# Nanobody edits against a Luteolibacter nucleotidyltransferase domain-containing protein

The target is a nucleotidyltransferase domain-containing protein from Luteolibacter.

Target sequence: MNALFSIHADEIARLCEKHGVLKLSAFGSSVREDFDPETSDVDVIAVFNSTREPGYADRYLDLALSLEQLFGRAVDLLTPGSIRNPHFASTLAQEAVSIYESQDHQAA

Starting nanobody, numbered sequentially along the chain: QVQLVESGGGLVQPGGRLRLSCAASGFIFSLFIMQWYRQSPGTERELVAAIGRSGSYRDYGDSVKGRFTISRDNAKTTVYLEMNSLKPEDTATYYCSAEDPVLEYWGRGTQVTVSS

Folding the sequences together gives this model.
Amino acid sequence: MNALFSIHADEIARLCEKHGVLKLSAFGSSVREDFDPETSDVDVIAVFNSTREPGYADRYLDLALSLEQLFGRAVDLLTPGSIRNPHFASTLAQEAVSIYESQDHQAA
Amino acid sequence: QVQLVESGGGLVQPGGRLRLSCAASGFIFSLFIMQWYRQSPGTERELVAAIGRSGSYRDYGDSVKGRFTISRDNAKTTVYLEMNSLKPEDTATYYCSAEDPVLEYWGRGTQVTVSS
Repeated sequence: MNALFSIHADEIARLCEKHGVLKLSAFGSSVREDFDPETSDVDVIAVFNSTREPGYADRYLDLALSLEQLFGRAVDLLTPGSIRNPHFASTLAQEAVSIYESQDHQAA
Repeated sequence: QVQLVESGGGLVQPGGRLRLSCAASGFIFSLFIMQWYRQSPGTERELVAAIGRSGSYRDYGDSVKGRFTISRDNAKTTVYLEMNSLKPEDTATYYCSAEDPVLEYWGRGTQVTVSS
């Protein structure tokens, strides 16, 4: 796991809980060896607990901006609904690394 | 009023190159995932390329991977598609699309024809 995520794990969890995120995963260069700590953007995908209530777009935007401030770089925040290419969805399932998961999402 | 205006299409020979542009207005461009789709007569619209808000996330349809490149300029509110090594099967109407978790916008399309 990239040190960027482990160093900020507590604040990532706080932001995810604040914005109703069940799971946050990283993908792209941040989970590969070609990540440049000076220039690479961060790619993440979030599963939100509700996407039908008023304020969802605001929670999405606020999370993205908060993560950009936390990481000091641009963040591409995706959701499962934004993934339209089945080939990419398959690649993402193989590549993505969980960086936060709520207790509700983990419960059996 | 939201507008997405595609340009740069035209007639080109096999093996040729084109650059498509999509100029956006009426929404906060930097908050949207941008996409190129294409559609030929008698087919369903298919994803060509997608690019995330910052340009870091980029994805391509299998048939164009390695030949096409998507990019964006948030300061100019424009997304681009560089098309190289064009084939007759790339002939289609190409559409620009913008999406966030709630909203989806579409352009009117631009025609690309690859023929000798």

All structures and outcomes here are computed predictions, not measurements.

## CDR2 and the target strand around D76

Round 1 makes R53->S and D59->N in the binder's CDR2 and E99->D in CDR3. The starting design, the first running best, has no reliable placement on the target, so the old residues have no assignable contacts. Predicted binding is worse than that of the running best. The variant cannot be placed either, leaving no structural explanation.

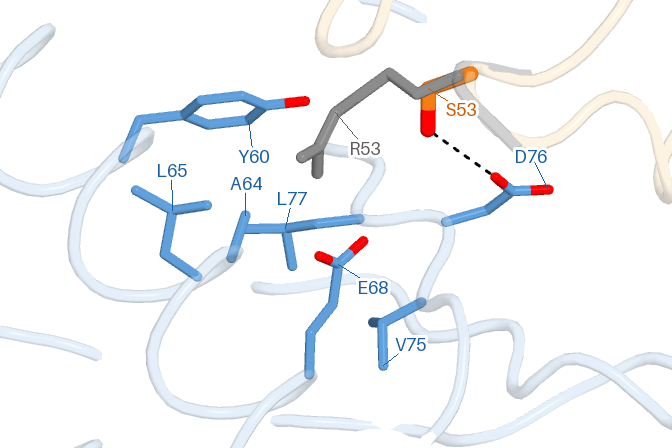
The R53->S edit near target E68, V75 and D76, with the old side chain in gray, the new one in orange and target residues in blue. Dashes in these pictures mark polar contacts in a single prediction; the text counts only contacts that most of the models share.

Round 2 makes Q35->Y in CDR1 and V102->I in CDR3, again with no known contacts beforehand. The variant is assessed against the running best, and its binding is predicted to be better. Both edits are carried forward. A defined pose appears, in which binder Y35 hydrogen-bonds to the backbone of target S82 and lies against target R84, while binder I102 only grazes target A57. Tyrosine offers both a broad face and a hydroxyl and may be the anchor, but neither edit is tested alone.

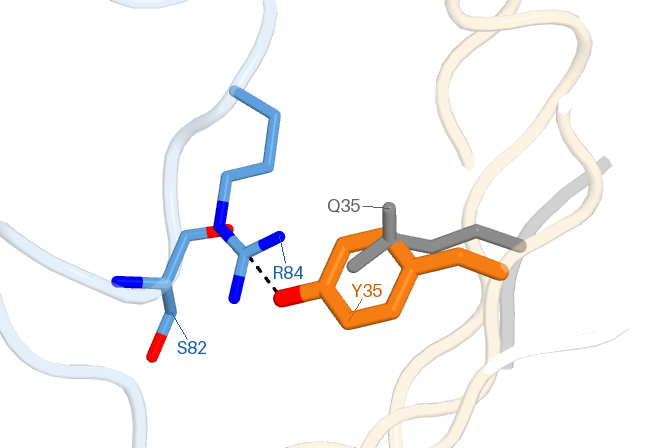
The Q35->Y edit beside target S82 and R84.

Round 3 makes G52->V in CDR2, where the glycine just brushes target D76. Compared with the running best, the edit produces looser predicted binding. The pose becomes uncertain, perhaps because a branched side chain is hard to accommodate with the surrounding residues as they stand.

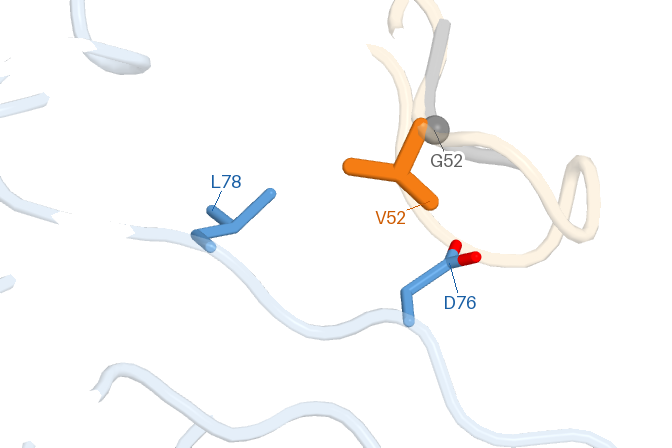
The G52->V variant laid onto the earlier pose, with target D76 and L78.

Round 4 combines I33->V in CDR1 with R53->I and S54->T in CDR2. Binder I33 rests on target L78. Binder R53 forms a salt bridge with target E68 and hydrogen bonds involving the backbone at V75 and D76, while binder S54 touches target A74 and bonds to D76. Judged against the running best, the variant's modelled hold is far looser. No dependable pose remains, and this round cannot say which edit is responsible.

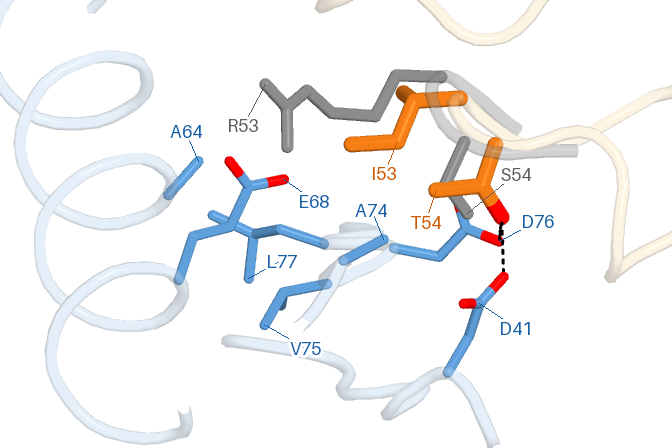
The R53->I and S54->T edits near target E68, A74, V75 and D76.

Round 5 makes R53->I alone, replacing the arginine that pairs with target E68 and lies along D76. Predicted binding is far worse than that of the running best. The pose is again unresolved, so this edit could account for round 4 by itself. In this arrangement the binder probably relies on the salt bridge, which isoleucine cannot form.

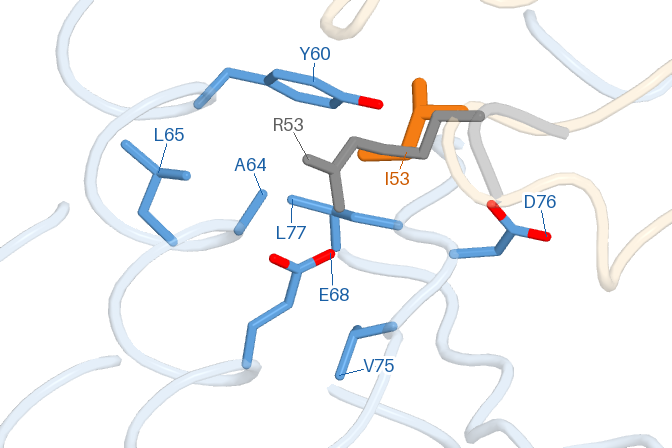
The R53->I edit near target E68, V75 and D76.

Round 6 makes S54->T alone, at the serine that touches target A74 and hydrogen-bonds to D76. Set against the running best, the variant is predicted to bind better, and it is carried forward. Binder T54 keeps those interactions and now also presses against D76. Threonine retains the hydroxyl, and its added methyl group probably makes the fit closer.

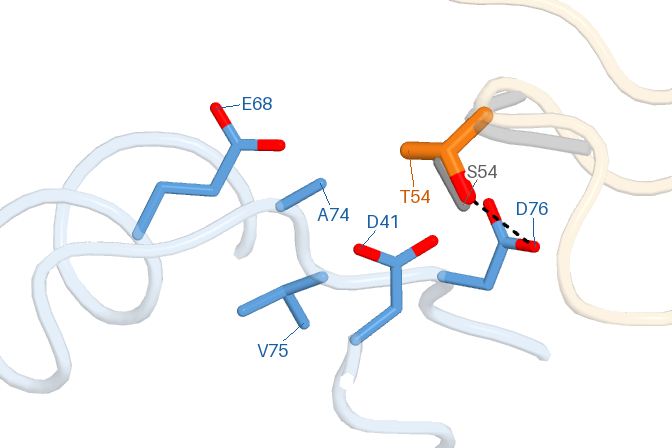
The S54->T edit beside target A74 and D76.

## The target surface from T79 to F88

Round 7 makes D59->F in CDR2. The aspartate hydrogen-bonds to target N85 and sits against N85 and F88. Relative to the running best, the edit gives looser predicted binding. Binder F59 meets target H87 and F88, and binder L47 and A50 also reach F88, but the N85 bond is gone and binder Y35, Y37 and L47 lose target R84. The added nonpolar contact seems not to repay these losses.

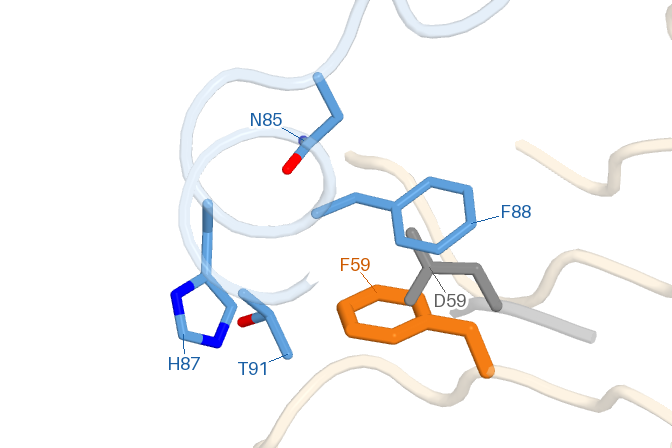
The D59->F edit among target N85, H87, F88 and T91.

Round 8 combines I33->V, G52->V and, in CDR3, P101->E. Beforehand, binder I33 rests on target L78, G52 skims target D76, and P101 lies against target Y56, A57 and Y60. The variant's modelled hold is firmer than that of the running best, and all three edits are kept.

The pose shifts. Binder E101 touches target T51 and hydrogen-bonds to T79, to the G81 backbone and, through its own backbone, to R84. Binder V52 fits against target D76, L78 and F88, while V33 makes only light contact. Binder Y35, Y37 and L47 leave target R84 for F88, N85 and H87, respectively. Since G52->V alone is unfavorable in round 3, its value appears to depend on context. The smaller V33 may make room for it, though the contributions are not separated.

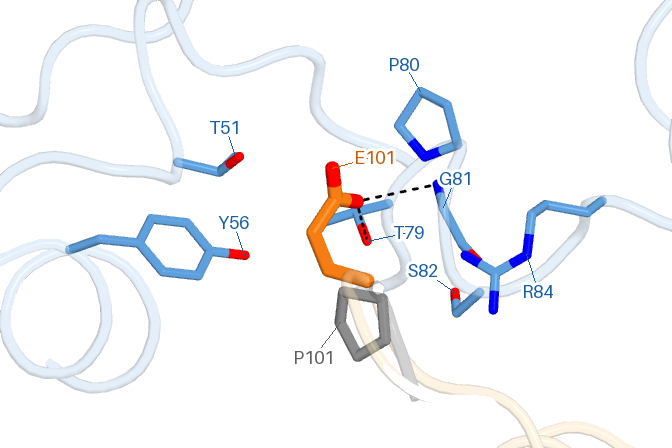
The P101->E edit near target T51, T79, G81 and R84, with the old binder laid onto the new pose.

Round 9 returns to R53->I. The arginine now hydrogen-bonds to target Y60 and has both a salt bridge and a backbone bond with target D76. Predicted binding is far better than that of the running best, and the edit is carried forward. Binder I53 keeps only the backbone bond, while binder I102 gains a backbone bond to target R84. These contacts do not fully explain so large a gain. The contrast with round 5 suggests that the shifted pose, in which arginine no longer pairs with target E68, is better served by a compact side chain.

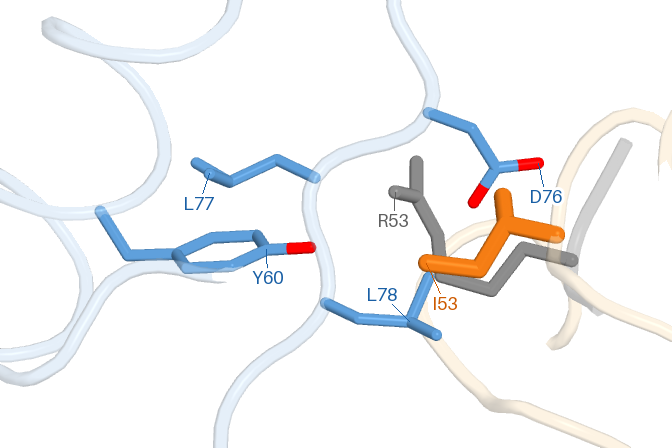
The R53->I edit near target Y60, D76, L77 and L78.

Round 10 makes L103->F in CDR3, where the leucine bonds to target R84 through its backbone. Compared with the running best, binding is predicted to be about equivalent, and the edit is not retained. Binder F103 keeps that bond, although I102 loses its own. A contact made by the main chain probably leaves the side chain some freedom.

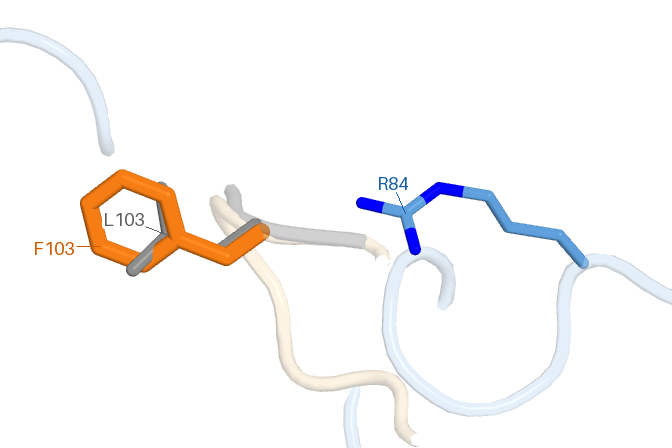
The L103->F edit beside target R84.

## The CDR2 and CDR3 contact patches

Round 11 makes Y57->T in CDR2 and E104->D in CDR3. Binder Y57 spans target F27, G28, F88, L92 and E95 and hydrogen-bonds to E95, while binder E104 forms a salt bridge with target R84. The pair produces far looser predicted binding than the running best. Binder D104 preserves the salt bridge, but T57 merely touches target F27 and bonds to D43, and binder D59 loses its bond to target T91. Loss of the ring's broad coverage is the likelier cause, although the edits are not isolated.

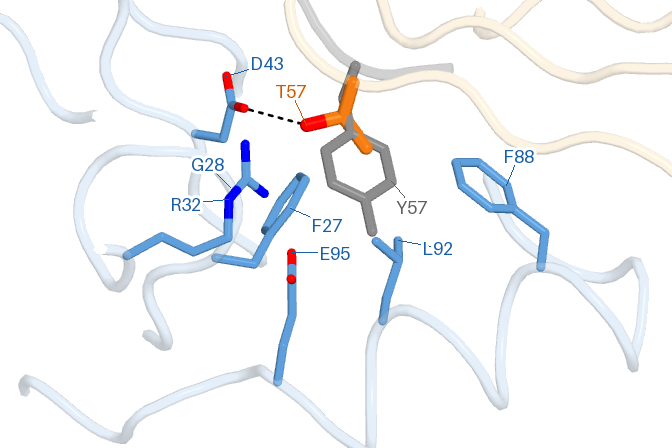
The Y57->T edit near target F27, D43, F88, L92 and E95.

Round 12 combines Y35->L, S56->F and D100->S, one in each CDR. Binder Y35 bonds to the target S82 backbone and leans on F88, binder S56 touches target D41 and bonds to D43, and binder D100 makes a backbone bond to target R84. Judged against the running best, the modelled hold is far looser. Binder L35 hardly reaches target N85, F56 keeps only the D41 contact, and S100 retains the backbone bond. Binder E99 and I102 also lose contacts. Removing the hydroxyls at 35 and 56 plausibly contributes, but no single edit can be blamed.

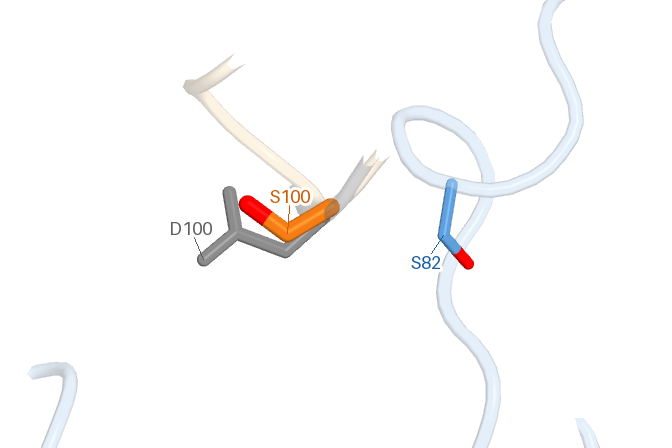
The D100->S edit near target S82.

Round 13 combines I53->K, E101->R and L103->F. Binder I53 and L103 make backbone bonds to target D76 and R84, respectively, and binder E101 bonds to target T79, G81 and R84 while touching T51 and Y56. Predicted binding is far worse than that of the running best. The variant has no trustworthy pose. Because L103->F alone is about neutral, suspicion falls on the two new positive charges, either or both of which may be at fault.

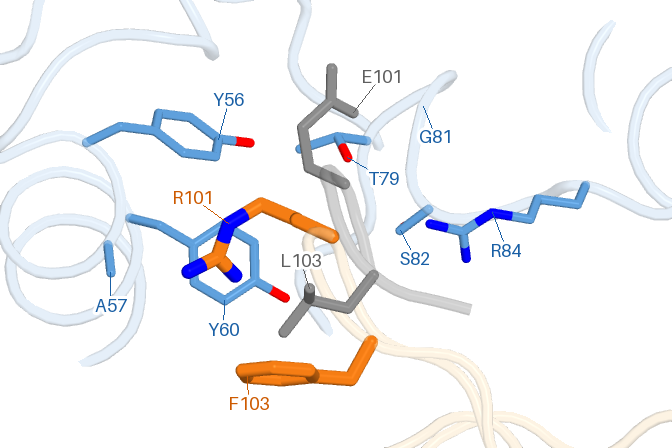
The E101->R and L103->F edits near target Y56, T79, G81 and R84.

Round 14 makes E101->Y alone, at the glutamate bonded to target T79, G81 and R84. Assessed against the running best, the variant is predicted to bind far worse. Binder Y101 lies against target Y56, A57, Y60 and T79 without any of those hydrogen bonds. Binder V52 also loses target L78, D59 its bond to H87, and D100 its bond to R84. Target G81 lies near the start of a helix, where exposed backbone NH groups often favor a carboxylate, which may explain why a ring is a poor substitute.

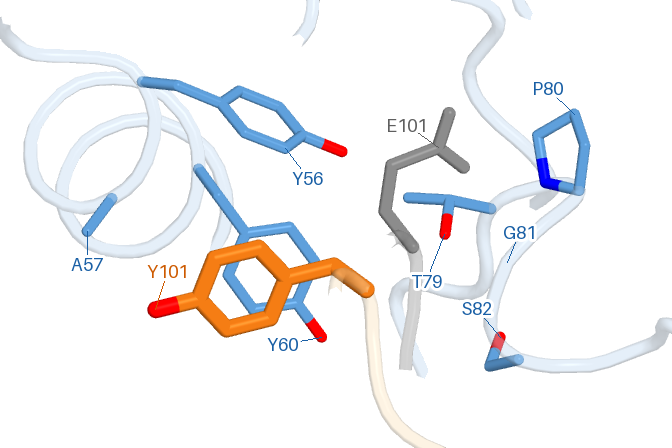
The E101->Y edit near target Y56, A57, Y60, T79 and G81.

## The target helix from H87 to E95 and its neighbors

Round 15 makes D59->P and E104->N. Binder D59 hydrogen-bonds to target H87 and T91 and touches F88, while binder E104 pairs with target R84. Compared with the running best, the edits produce far looser predicted binding. Binder P59 retains only the F88 contact, N104 scarcely touches R84, and binder L47 loses target H87. Each edit removes a carboxylate with a specific partner, so both may contribute.

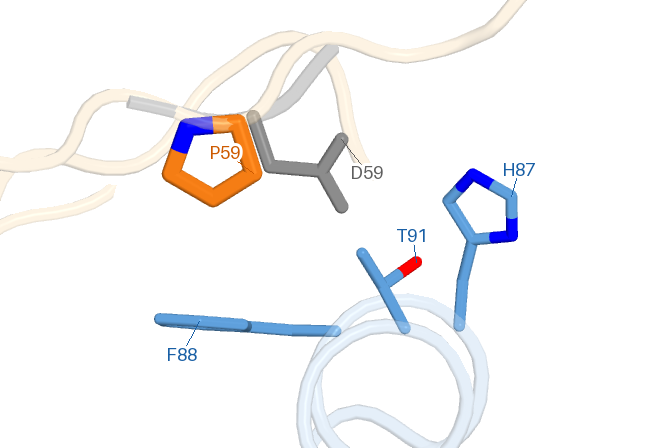
The D59->P edit beside target H87, F88 and T91.

Round 16 makes Y57->L alone, at the tyrosine that stretches from target F27 and G28 to F88, L92 and E95. The variant's modelled hold is looser than that of the running best. Binder L57 still meets target F27, F88 and L92 but loses G28 and E95. Leucine apparently satisfies the hydrophobic part of the site while lacking the reach and the hydroxyl needed for E95.

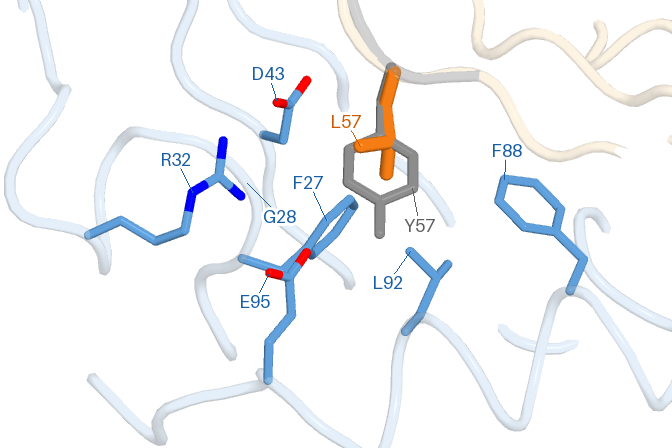
The Y57->L edit among target F27, G28, F88, L92 and E95.

Round 17 combines V52->M, T54->S and E101->P. Binder V52 fits against target D76, L78 and F88, T54 bonds to target D41 and D76, and E101 bonds to target T79, G81 and R84. Predicted binding is far worse than that of the running best. No reliable pose is found. Losing the glutamate fits round 14 and losing the threonine fits round 6, but neither their shares nor that of methionine can be determined.

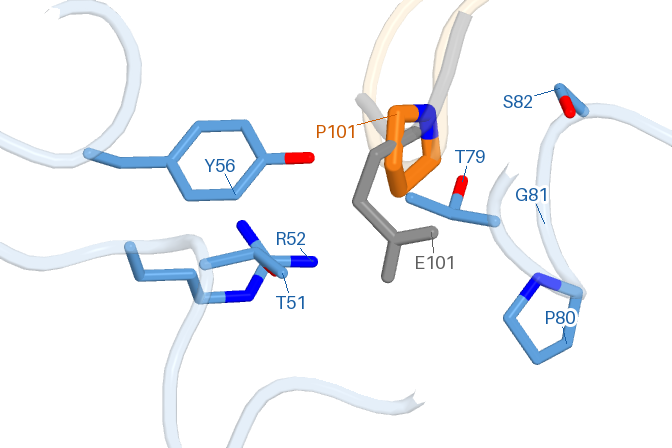
The E101->P edit near target T51, Y56, T79 and G81.

Round 18 makes A50->Y in CDR2, where the alanine sits against target F88. Set against the running best, the variant is predicted to bind far worse. It can no longer be placed with confidence, probably because the space beside F88 accommodates a methyl group but not a ring.

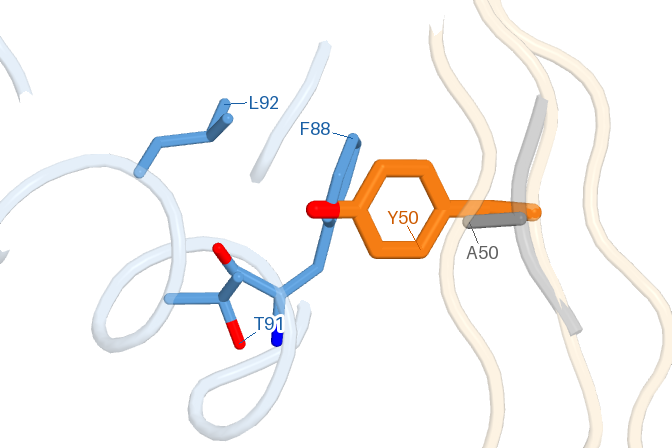
The A50->Y variant laid onto the earlier pose, with target F88, T91 and L92.

## The assembled interface

The overall best is the round 9 design, carrying I33->V, Q35->Y, G52->V, R53->I, S54->T, P101->E and V102->I. It has a confidently modelled interface and is predicted to bind far better than the start.

Final sequence: QVQLVESGGGLVQPGGRLRLSCAASGFIFSLFVMYWYRQSPGTERELVAAIVITGSYRDYGDSVKGRFTISRDNAKTTVYLEMNSLKPEDTATYYCSAEDEILEYWGRGTQVTVSS

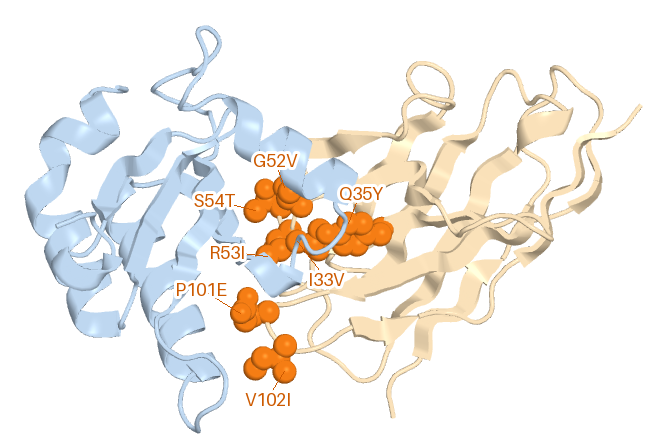
The whole final complex, with the target in pale blue, the binder in pale orange and side chains that differ from the start as orange spheres.

The predictions favor a binder that surrounds target F88 with well-fitted side chains: a small residue at 50, valine at 52, and tyrosines at 35 and 57 whose hydroxyls can reach the target S82 backbone and E95. Along the target's acidic D41, D43 and D76, they favor threonine at binder 54, accompanied by serine at 56 and, in this pose, isoleucine at 53.

Carboxylates carry much of the polar interface. Binder E101 engages target T79 and G81, D59 engages H87 and T91, and E104 pairs with R84, which the CDR3 backbone also holds. Binder 103 tolerates leucine or phenylalanine.

The predictions argue against bulk at binder 50, a smaller side chain at 57, and trading the hydrogen bonds of 59 or 101 for nonpolar contact. Preferences at 52 and 53 depend on the surrounding residues and the pose, so they should be reassessed whenever the binder shifts.